Client: An arginine on a target helix faces three acidic binder side chains, and I want to understand the site around it.

The target is a thioredoxin family protein from Cellulomonas: MLEIPGATTGAPIPRVTVVRSPACHLCDSALQTLGRLREVVALDVEVLEIGSEQGARLVAEHRPPMSPLVLLDDAFVSSGKLRVGHLIDLLRERGSDVHLAAVR

The starting design is a 92-residue minibinder: SSNIKNLAEEVIDMVKANEFDDAVKMMAMMSKRTLKKLAKELKKEIKKQPKKKQKIIQKIINFLNAYDGKGVEKSFKKLKKIMEEEYKKQNQ

Co-folded model of the target and the binder:
């Protein structure tokens, strides 16, 4: 689901970038969890294939030991199993109280 | 709606994976109203889960039903401890 930046919230919607590999169980799990997390916070989820130009550039930059590579905006979140608690901590550091209110 | 079912499935998946910190952090993001809906949805799904996980999920349900919406950080830290203690008891 593409989430349009809300004119009523005013804040830029944080972007989560997932660089995935083909036939990757952890990638499927991360995307499922992010889809569910979008039910409680407004997130813009961008999915890139590891073989794409942009995906390959991000892998070269961050050098993740495993797929998927997950970024919040341009900051590293995790590689491999998505640690949703770490992502939530990073969202709170950005002052994402507006995102929490949107779940109500 | 379908989003509360999705949230309940995620909480259950996290409990089944013993990811108690992630589970409580996700629930702590929810409003009191959403948490009450979550408790009801978890009740619908609890009997489908392994018995050891049913005990942990029941503790979540009991907490959510009693939670008054105050002191979110402190309250959900207590829930995390309750879940961890039940898991520890089950695994000696």
């Amino acid at each position: 689901m593409l989430e349009i930046p809300g004119a009523t919230t005013g804040a830029p919607i944080p972007r989560v970038t997932v660089v995935r590999s083909p036939a990757c169980h952890l990638c499927d799990s991360a995307l499922q969890t992010l889809g569910r997390l979008r039910e409680v916070v407004a997130l813009d989820v961008e999915v890139l294939e590891i073989g794409s130009e942009q995906g390959a550039r991000l892998v070269a930059e961050h050098r993740p030991p495993m797929s998927p590579l997950v970024l919040l905006d341009d900051a590293f979140v995790s590689s491999g199993k998505l640690r949703v608690g770490h992502l939530i901590d990073l969202l709170r550091e950005r002052g994402s109280d507006v995102h929490l209110a949107a779940v109500r | 709606s379908s989003n509360i079912k999705n949230l309940a499935e995620e909480v259950i998946d996290m409990v089944k994976a013993n990811e108690f910190d992630d589970a409580v952090k996700m629930m702590a993001m929810m409003s009191k109203r959403t948490l009450k809906k979550l408790a009801k949805e978890l009740k619908k799904e609890i009997k489908k889960q392994p018995k050891k996980k049913q005990k942990i999920i029941q503790k979540i349900i009991n907490f959510l039903n009693a939670y008054d919406g105050k002191g979110v950080e402190k309250s959900f830290k207590k829930l995390k401890k309750i879940m961890e203690e039940e898991y520890k008891k089950q695994n000696q």

Consultant: That arginine is R36, which forms salt bridges with binder E9, E10 and D13. The binder's second helix covers nearby hydrophobic target residues, including L37, V41 and I88. All structures and binding effects here are computed, not measured. Each candidate is compared with its parent, the best design so far.

Client: True or false: M26→F in the binder's second helix would boost affinity.

Consultant: True, predicted affinity rises sharply, and this candidate becomes the parent. Methionine touches target L37, while phenylalanine rests against both L37 and R36, so the broad, rigid ring probably fills the space better. Binder N6 gains a backbone hydrogen bond with target R36, and binder E19 and D22 reach target R83, though binder M30 leaves target V40.

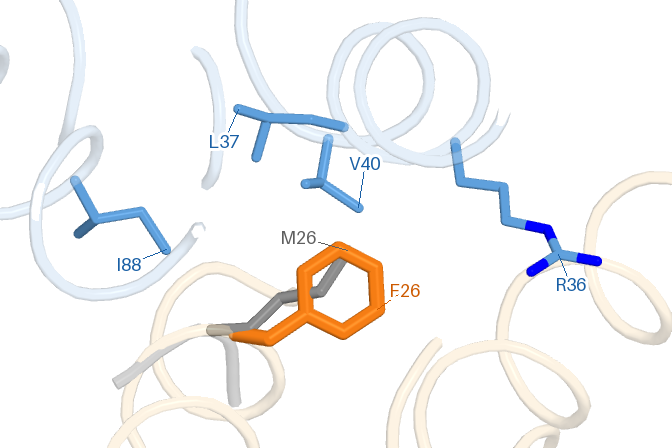
M26→F, with the old side chain gray, the new one orange, and target R36, L37, V40 and I88 blue. Here and below, any dashes link polar atoms that lie close in one sampled model; the description keeps to bonds found in a majority of the models.

Client: Tighter or looser binding after K25→H with M29→F?

Consultant: Much looser, by prediction. In the parent's second helix, K25 pairs with target D89, and M29 nestles among target V40, V41, I88 and L100. This candidate cannot be placed reliably, so its contacts are unknown and neither substitution can be singled out.

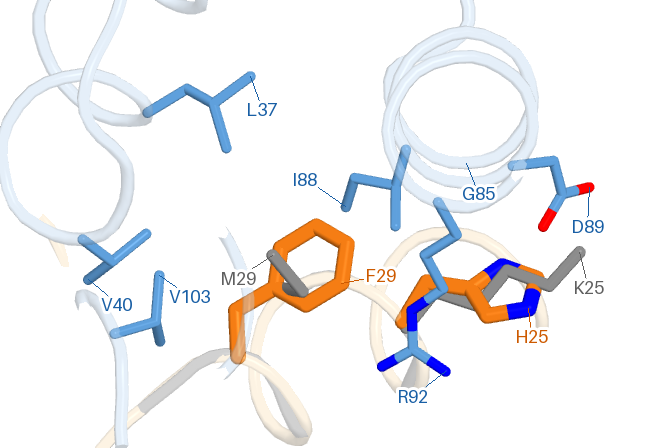
K25→H and M29→F overlaid on the parent's pose, near target V40, G85, I88 and D89.

Client: Would the binder bind better or worse after L7→K, in the first helix?

Consultant: Much worse, in the model. Leucine lies against target E39 and V40. Lysine forms a salt bridge with E39 but gives up V40, the binder shifts, and its F26 loses target R36 and L37. The charge pair seems a poor trade for that packing.

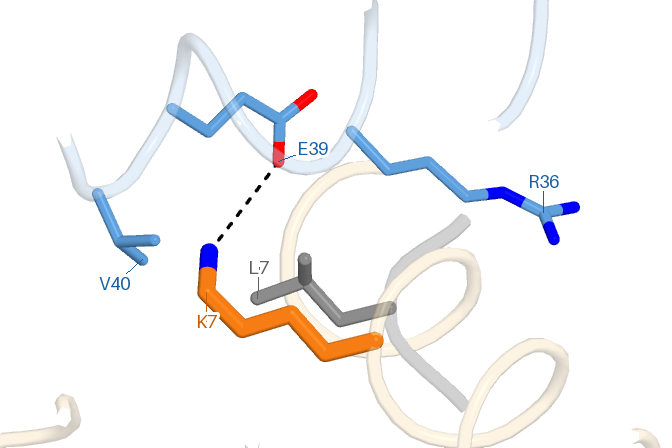
L7→K beside target R36, E39 and V40.

Client: True or false: E19→Q, in the loop between those helices, would raise affinity.

Consultant: False; predicted affinity goes down. Glutamate pairs with target K81 and touches R83. Glutamine still touches K81 but cannot form the salt bridge, which suggests that charge matters here.

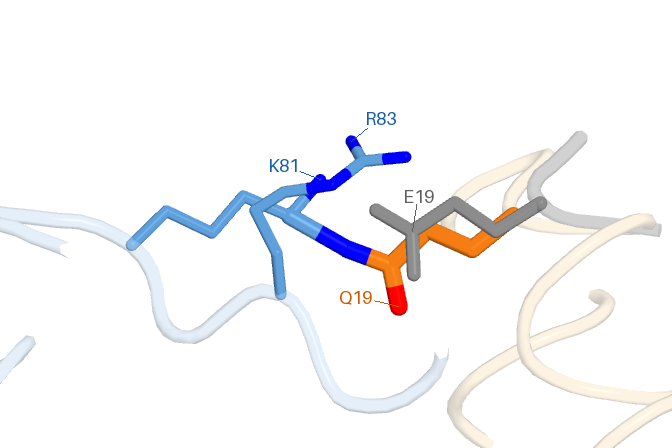
E19→Q with target K81 and R83.

Client: Tighter or looser after N6→D, in the first helix?

Consultant: Neither, really; predicted binding is similar, and the parent stays. The backbone hydrogen bond with target R36 gives way to a negative charge near target E39. That looks unfavorable, so the contacts don't explain the tolerance.

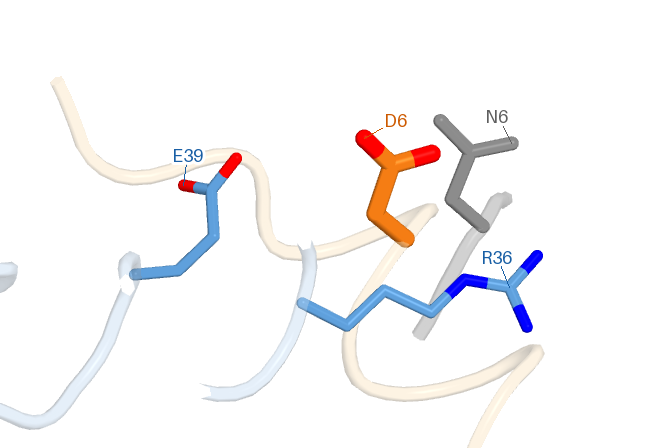
N6→D near target R36 and E39.

Client: Better or worse after E10→V?

Consultant: Far worse, the prediction says. From the first helix, glutamate hydrogen-bonds to target T33, forms a salt bridge with R36 and lies against both. Valine keeps only the R36 packing, and the binder shifts, so those polar links probably help position it.

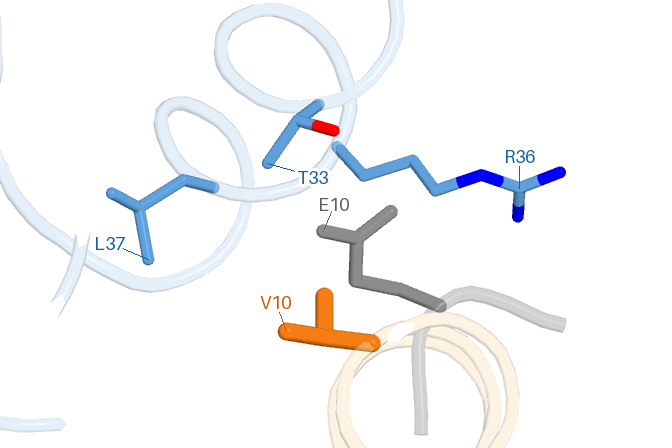
E10→V with target T33, R36 and L37.

Client: True or false: E9→N, next door, would strengthen binding.

Consultant: False; computed affinity falls. The salt bridge to target R36 disappears, and the shorter, neutral asparagine only grazes the arginine. That alone doesn't establish the lost bridge as the cause.

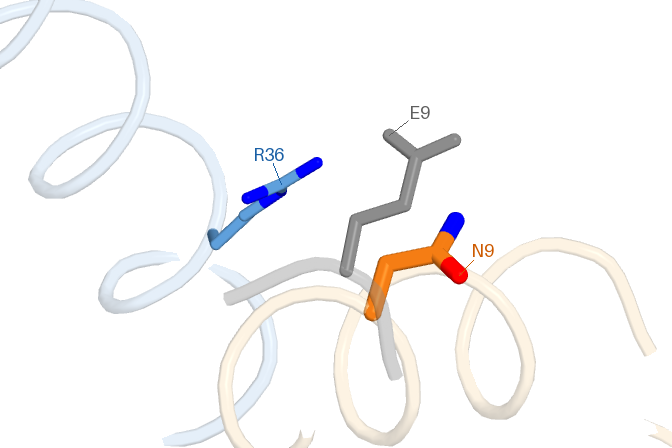
E9→N beside target R36.

Client: Tighter or looser after L7→M?

Consultant: Much looser, as modelled. Methionine keeps target E39 but, like lysine, loses V40. Hydrophobicity alone appears insufficient, and leucine's branched shape may be what fits.

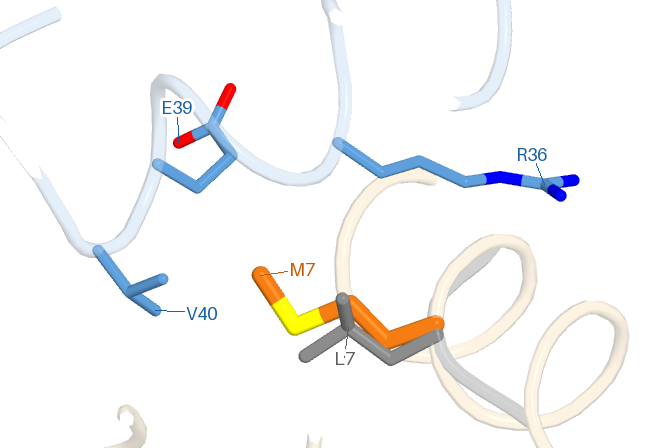
L7→M with target R36, E39 and V40.

Client: Would it bind better or worse with D22→F and S31→M?

Consultant: Much worse, by prediction. Binder D22, in the second helix, pairs with target R83, touches V84 and hydrogen-bonds to the G85 backbone. Binder S31 sits in a loop with no consistent contact. Losing the aspartate is a plausible cause, but the substitutions come together and no dependable bound structure emerges.

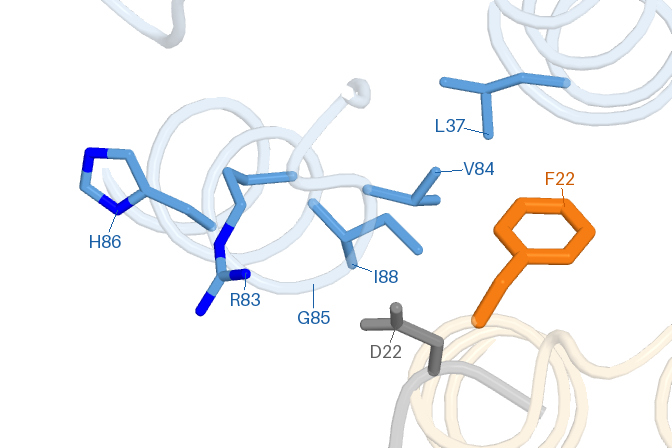
D22→F near target R83, V84 and G85.

Client: True or false: N6→T would improve affinity.

Consultant: False; expected affinity drops. Threonine loses the backbone hydrogen bond and merely brushes target R36 and E39, while binder E19 and D22 lose target R83. Its branching near the backbone may suit this helix poorly.

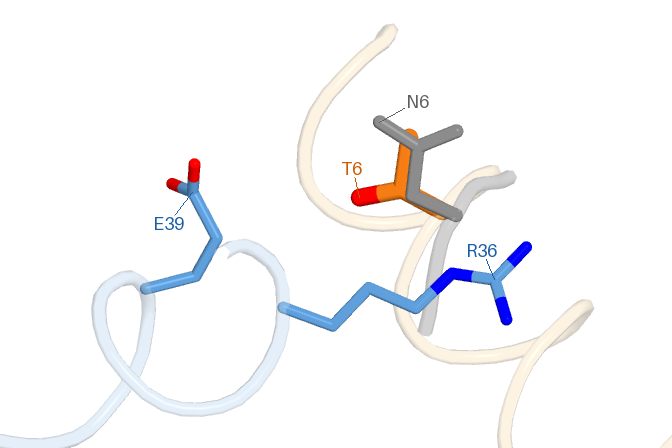
N6→T beside target R36 and E39.

Client: Tighter or looser after M29→Y?

Consultant: Looser, in the model. Tyrosine keeps target V41 and I88 but trades V40 and L100 for R92 and V98. The bulky, polar-tipped ring may fit this hydrophobic patch awkwardly.

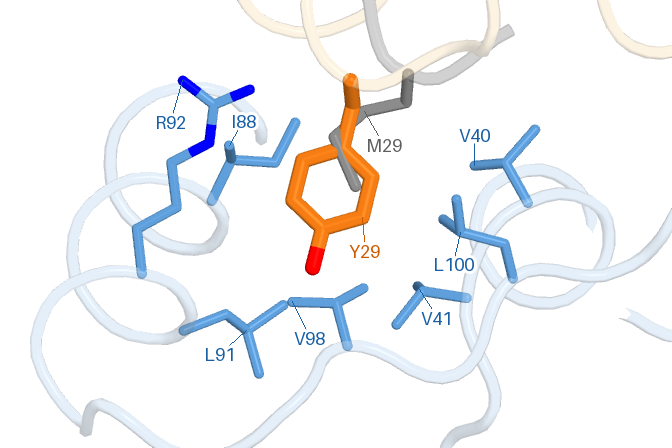
M29→Y among target V40, V41, I88, R92, V98 and L100.

Client: Better or worse after K25→R?

Consultant: Predicted binding is far worse. Arginine keeps the salt bridge to target D89 and adds a hydrogen bond to the G85 backbone. However, binder N6 loses its bond with target R36, and binder E19 and D22 lose target R83. Accommodating the larger group may disturb the wider interface.

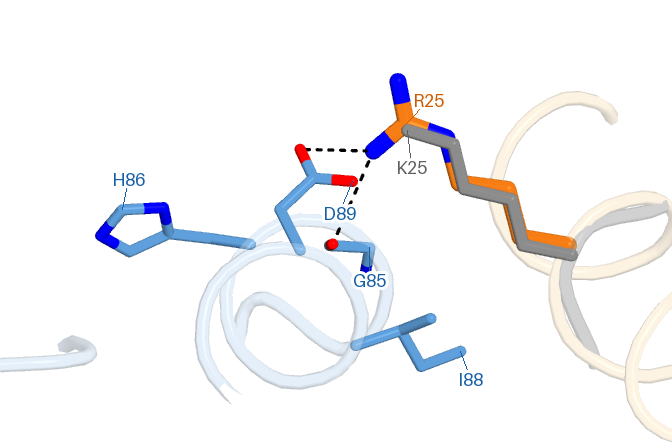
K25→R with target G85, H86, I88 and D89.

Client: True or false: M29→L would boost affinity.

Consultant: True, predicted affinity goes up, and L29 joins F26 in the parent. Leucine touches the same target residues, V40, V41, I88 and L100, so new contacts don't explain the gain. A compact, less flexible side chain may settle there more easily.

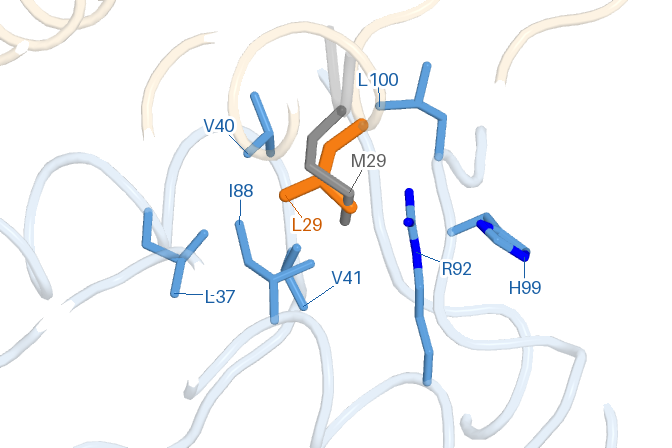
M29→L among target V40, V41, I88 and L100.

Client: Tighter or looser after E10→T with D22→Q?

Consultant: Much looser, as computed. Threonine hydrogen-bonds to target R36 but loses the salt bridge and target T33. Glutamine keeps target V84 but loses the R83 bridge and G85 hydrogen bond. Either substitution, or both, could be responsible.

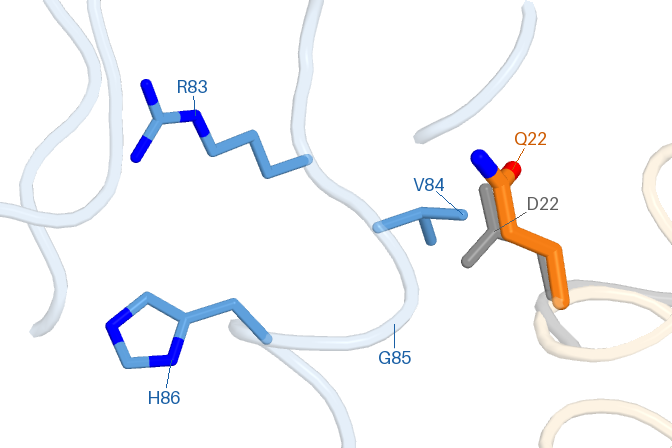
D22→Q with target R83, V84, G85 and H86.

Client: Better or worse after E10→D?

Consultant: Far worse, by prediction. Aspartate preserves the salt bridge with target R36 but, being one carbon shorter, misses T33. Valine and threonine miss it too, which suggests this position needs glutamate's reach.

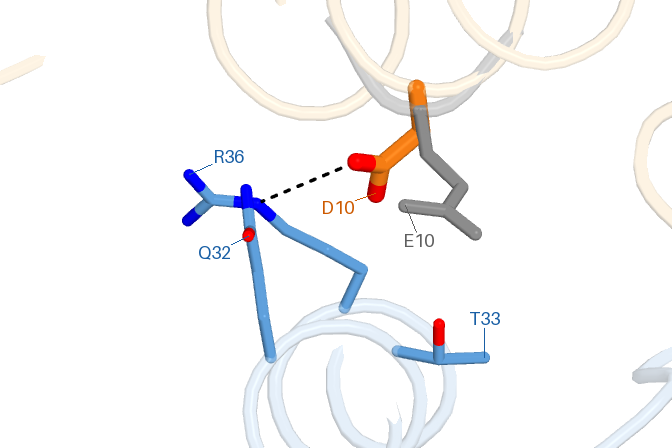
E10→D near target Q32, T33 and R36.

Client: True or false: E9→L would raise affinity.

Consultant: False; predicted affinity stays about level, and the parent keeps E9. Leucine gives up the salt bridge and hardly meets target R36, just like asparagine, so contacts don't explain their different outcomes. Leucine's greater preference for helices may compensate.

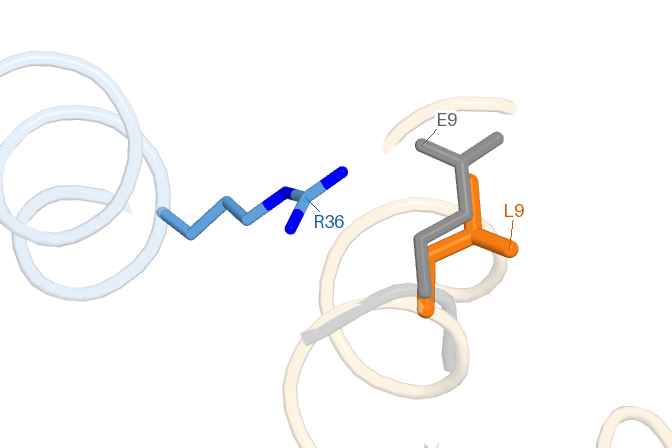
E9→L beside target R36.

Client: Tighter or looser after L29→F?

Consultant: Much looser, in the prediction. The ring keeps target V40, V41 and I88, loses L100, and adds L37, V98 and a backbone hydrogen bond with H99. Meanwhile binder F26 loses target R36. As with tyrosine, an aromatic ring may be too bulky here, despite touching more.

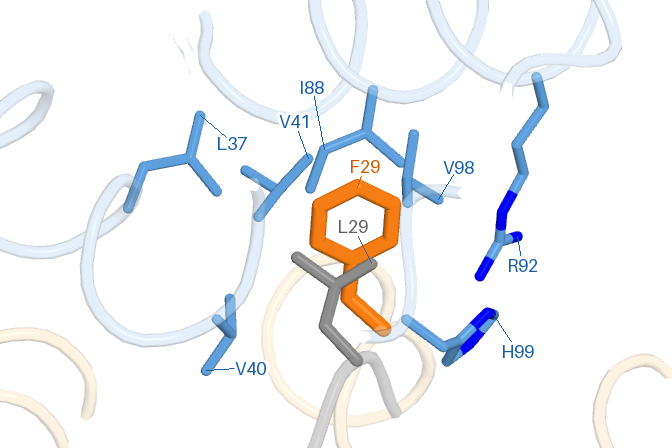
L29→F among target L37, V40, V41, I88, V98 and H99.

Client: Would it bind better or worse after S2→P with N6→L?

Consultant: Better, by prediction, and both are carried forward. In the parent, S2 in the opening loop has no consistent contact, and N6 now only skims target R36 and E39. Proline and leucine both rest against E39, and binder N3 gains a backbone hydrogen bond with it. This end of the binder seems better seated, though the credit cannot be divided.

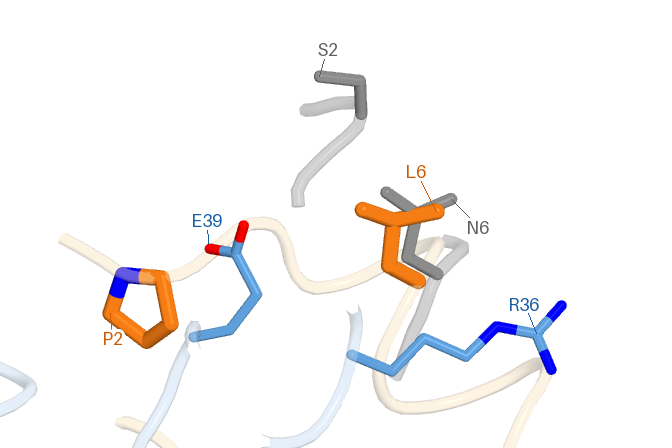
S2→P and N6→L with target R36 and E39.

Client: Which design is best overall?

Consultant: The one combining S2→P, N6→L, M26→F and M29→L, which is predicted to bind far better than the start, with a confidently modelled interface.

Its sequence is: SPNIKLLAEEVIDMVKANEFDDAVKFMALMSKRTLKKLAKELKKEIKKQPKKKQKIIQKIINFLNAYDGKGVEKSFKKLKKIMEEEYKKQNQ

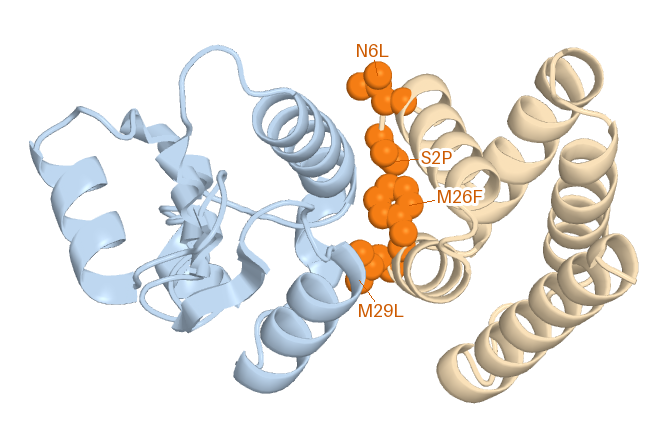
The final complex, with the target pale blue, the binder pale orange, and side chains that differ from the start as orange spheres.

Client: So what does this target want from a binder?

Consultant: The predictions favor closely fitted hydrophobic side chains: binder F26 against target R36 and L37, binder L7 against target E39 and V40, and binder L29 against target V40, V41 and I88. Binder P2 and L6 are favored as a pair beside target E39.

Around that core, they favor binder E10 reaching target T33 and R36, binder E19 pairing with target K81, and binder K25 pairing with target D89. Binder D22 looks worth keeping by the target's G85 backbone, though it is never substituted alone. Binder D13 goes untested, and position 9 accepts leucine as well as glutamate.

On the binder, they argue against aromatic rings at 29, lysine or methionine at 7, shorter side chains at 10, threonine at 6, asparagine at 9, glutamine at 19 and arginine at 25. Keeping a charge or adding contacts does not ensure better predicted binding; length and shape appear to matter too.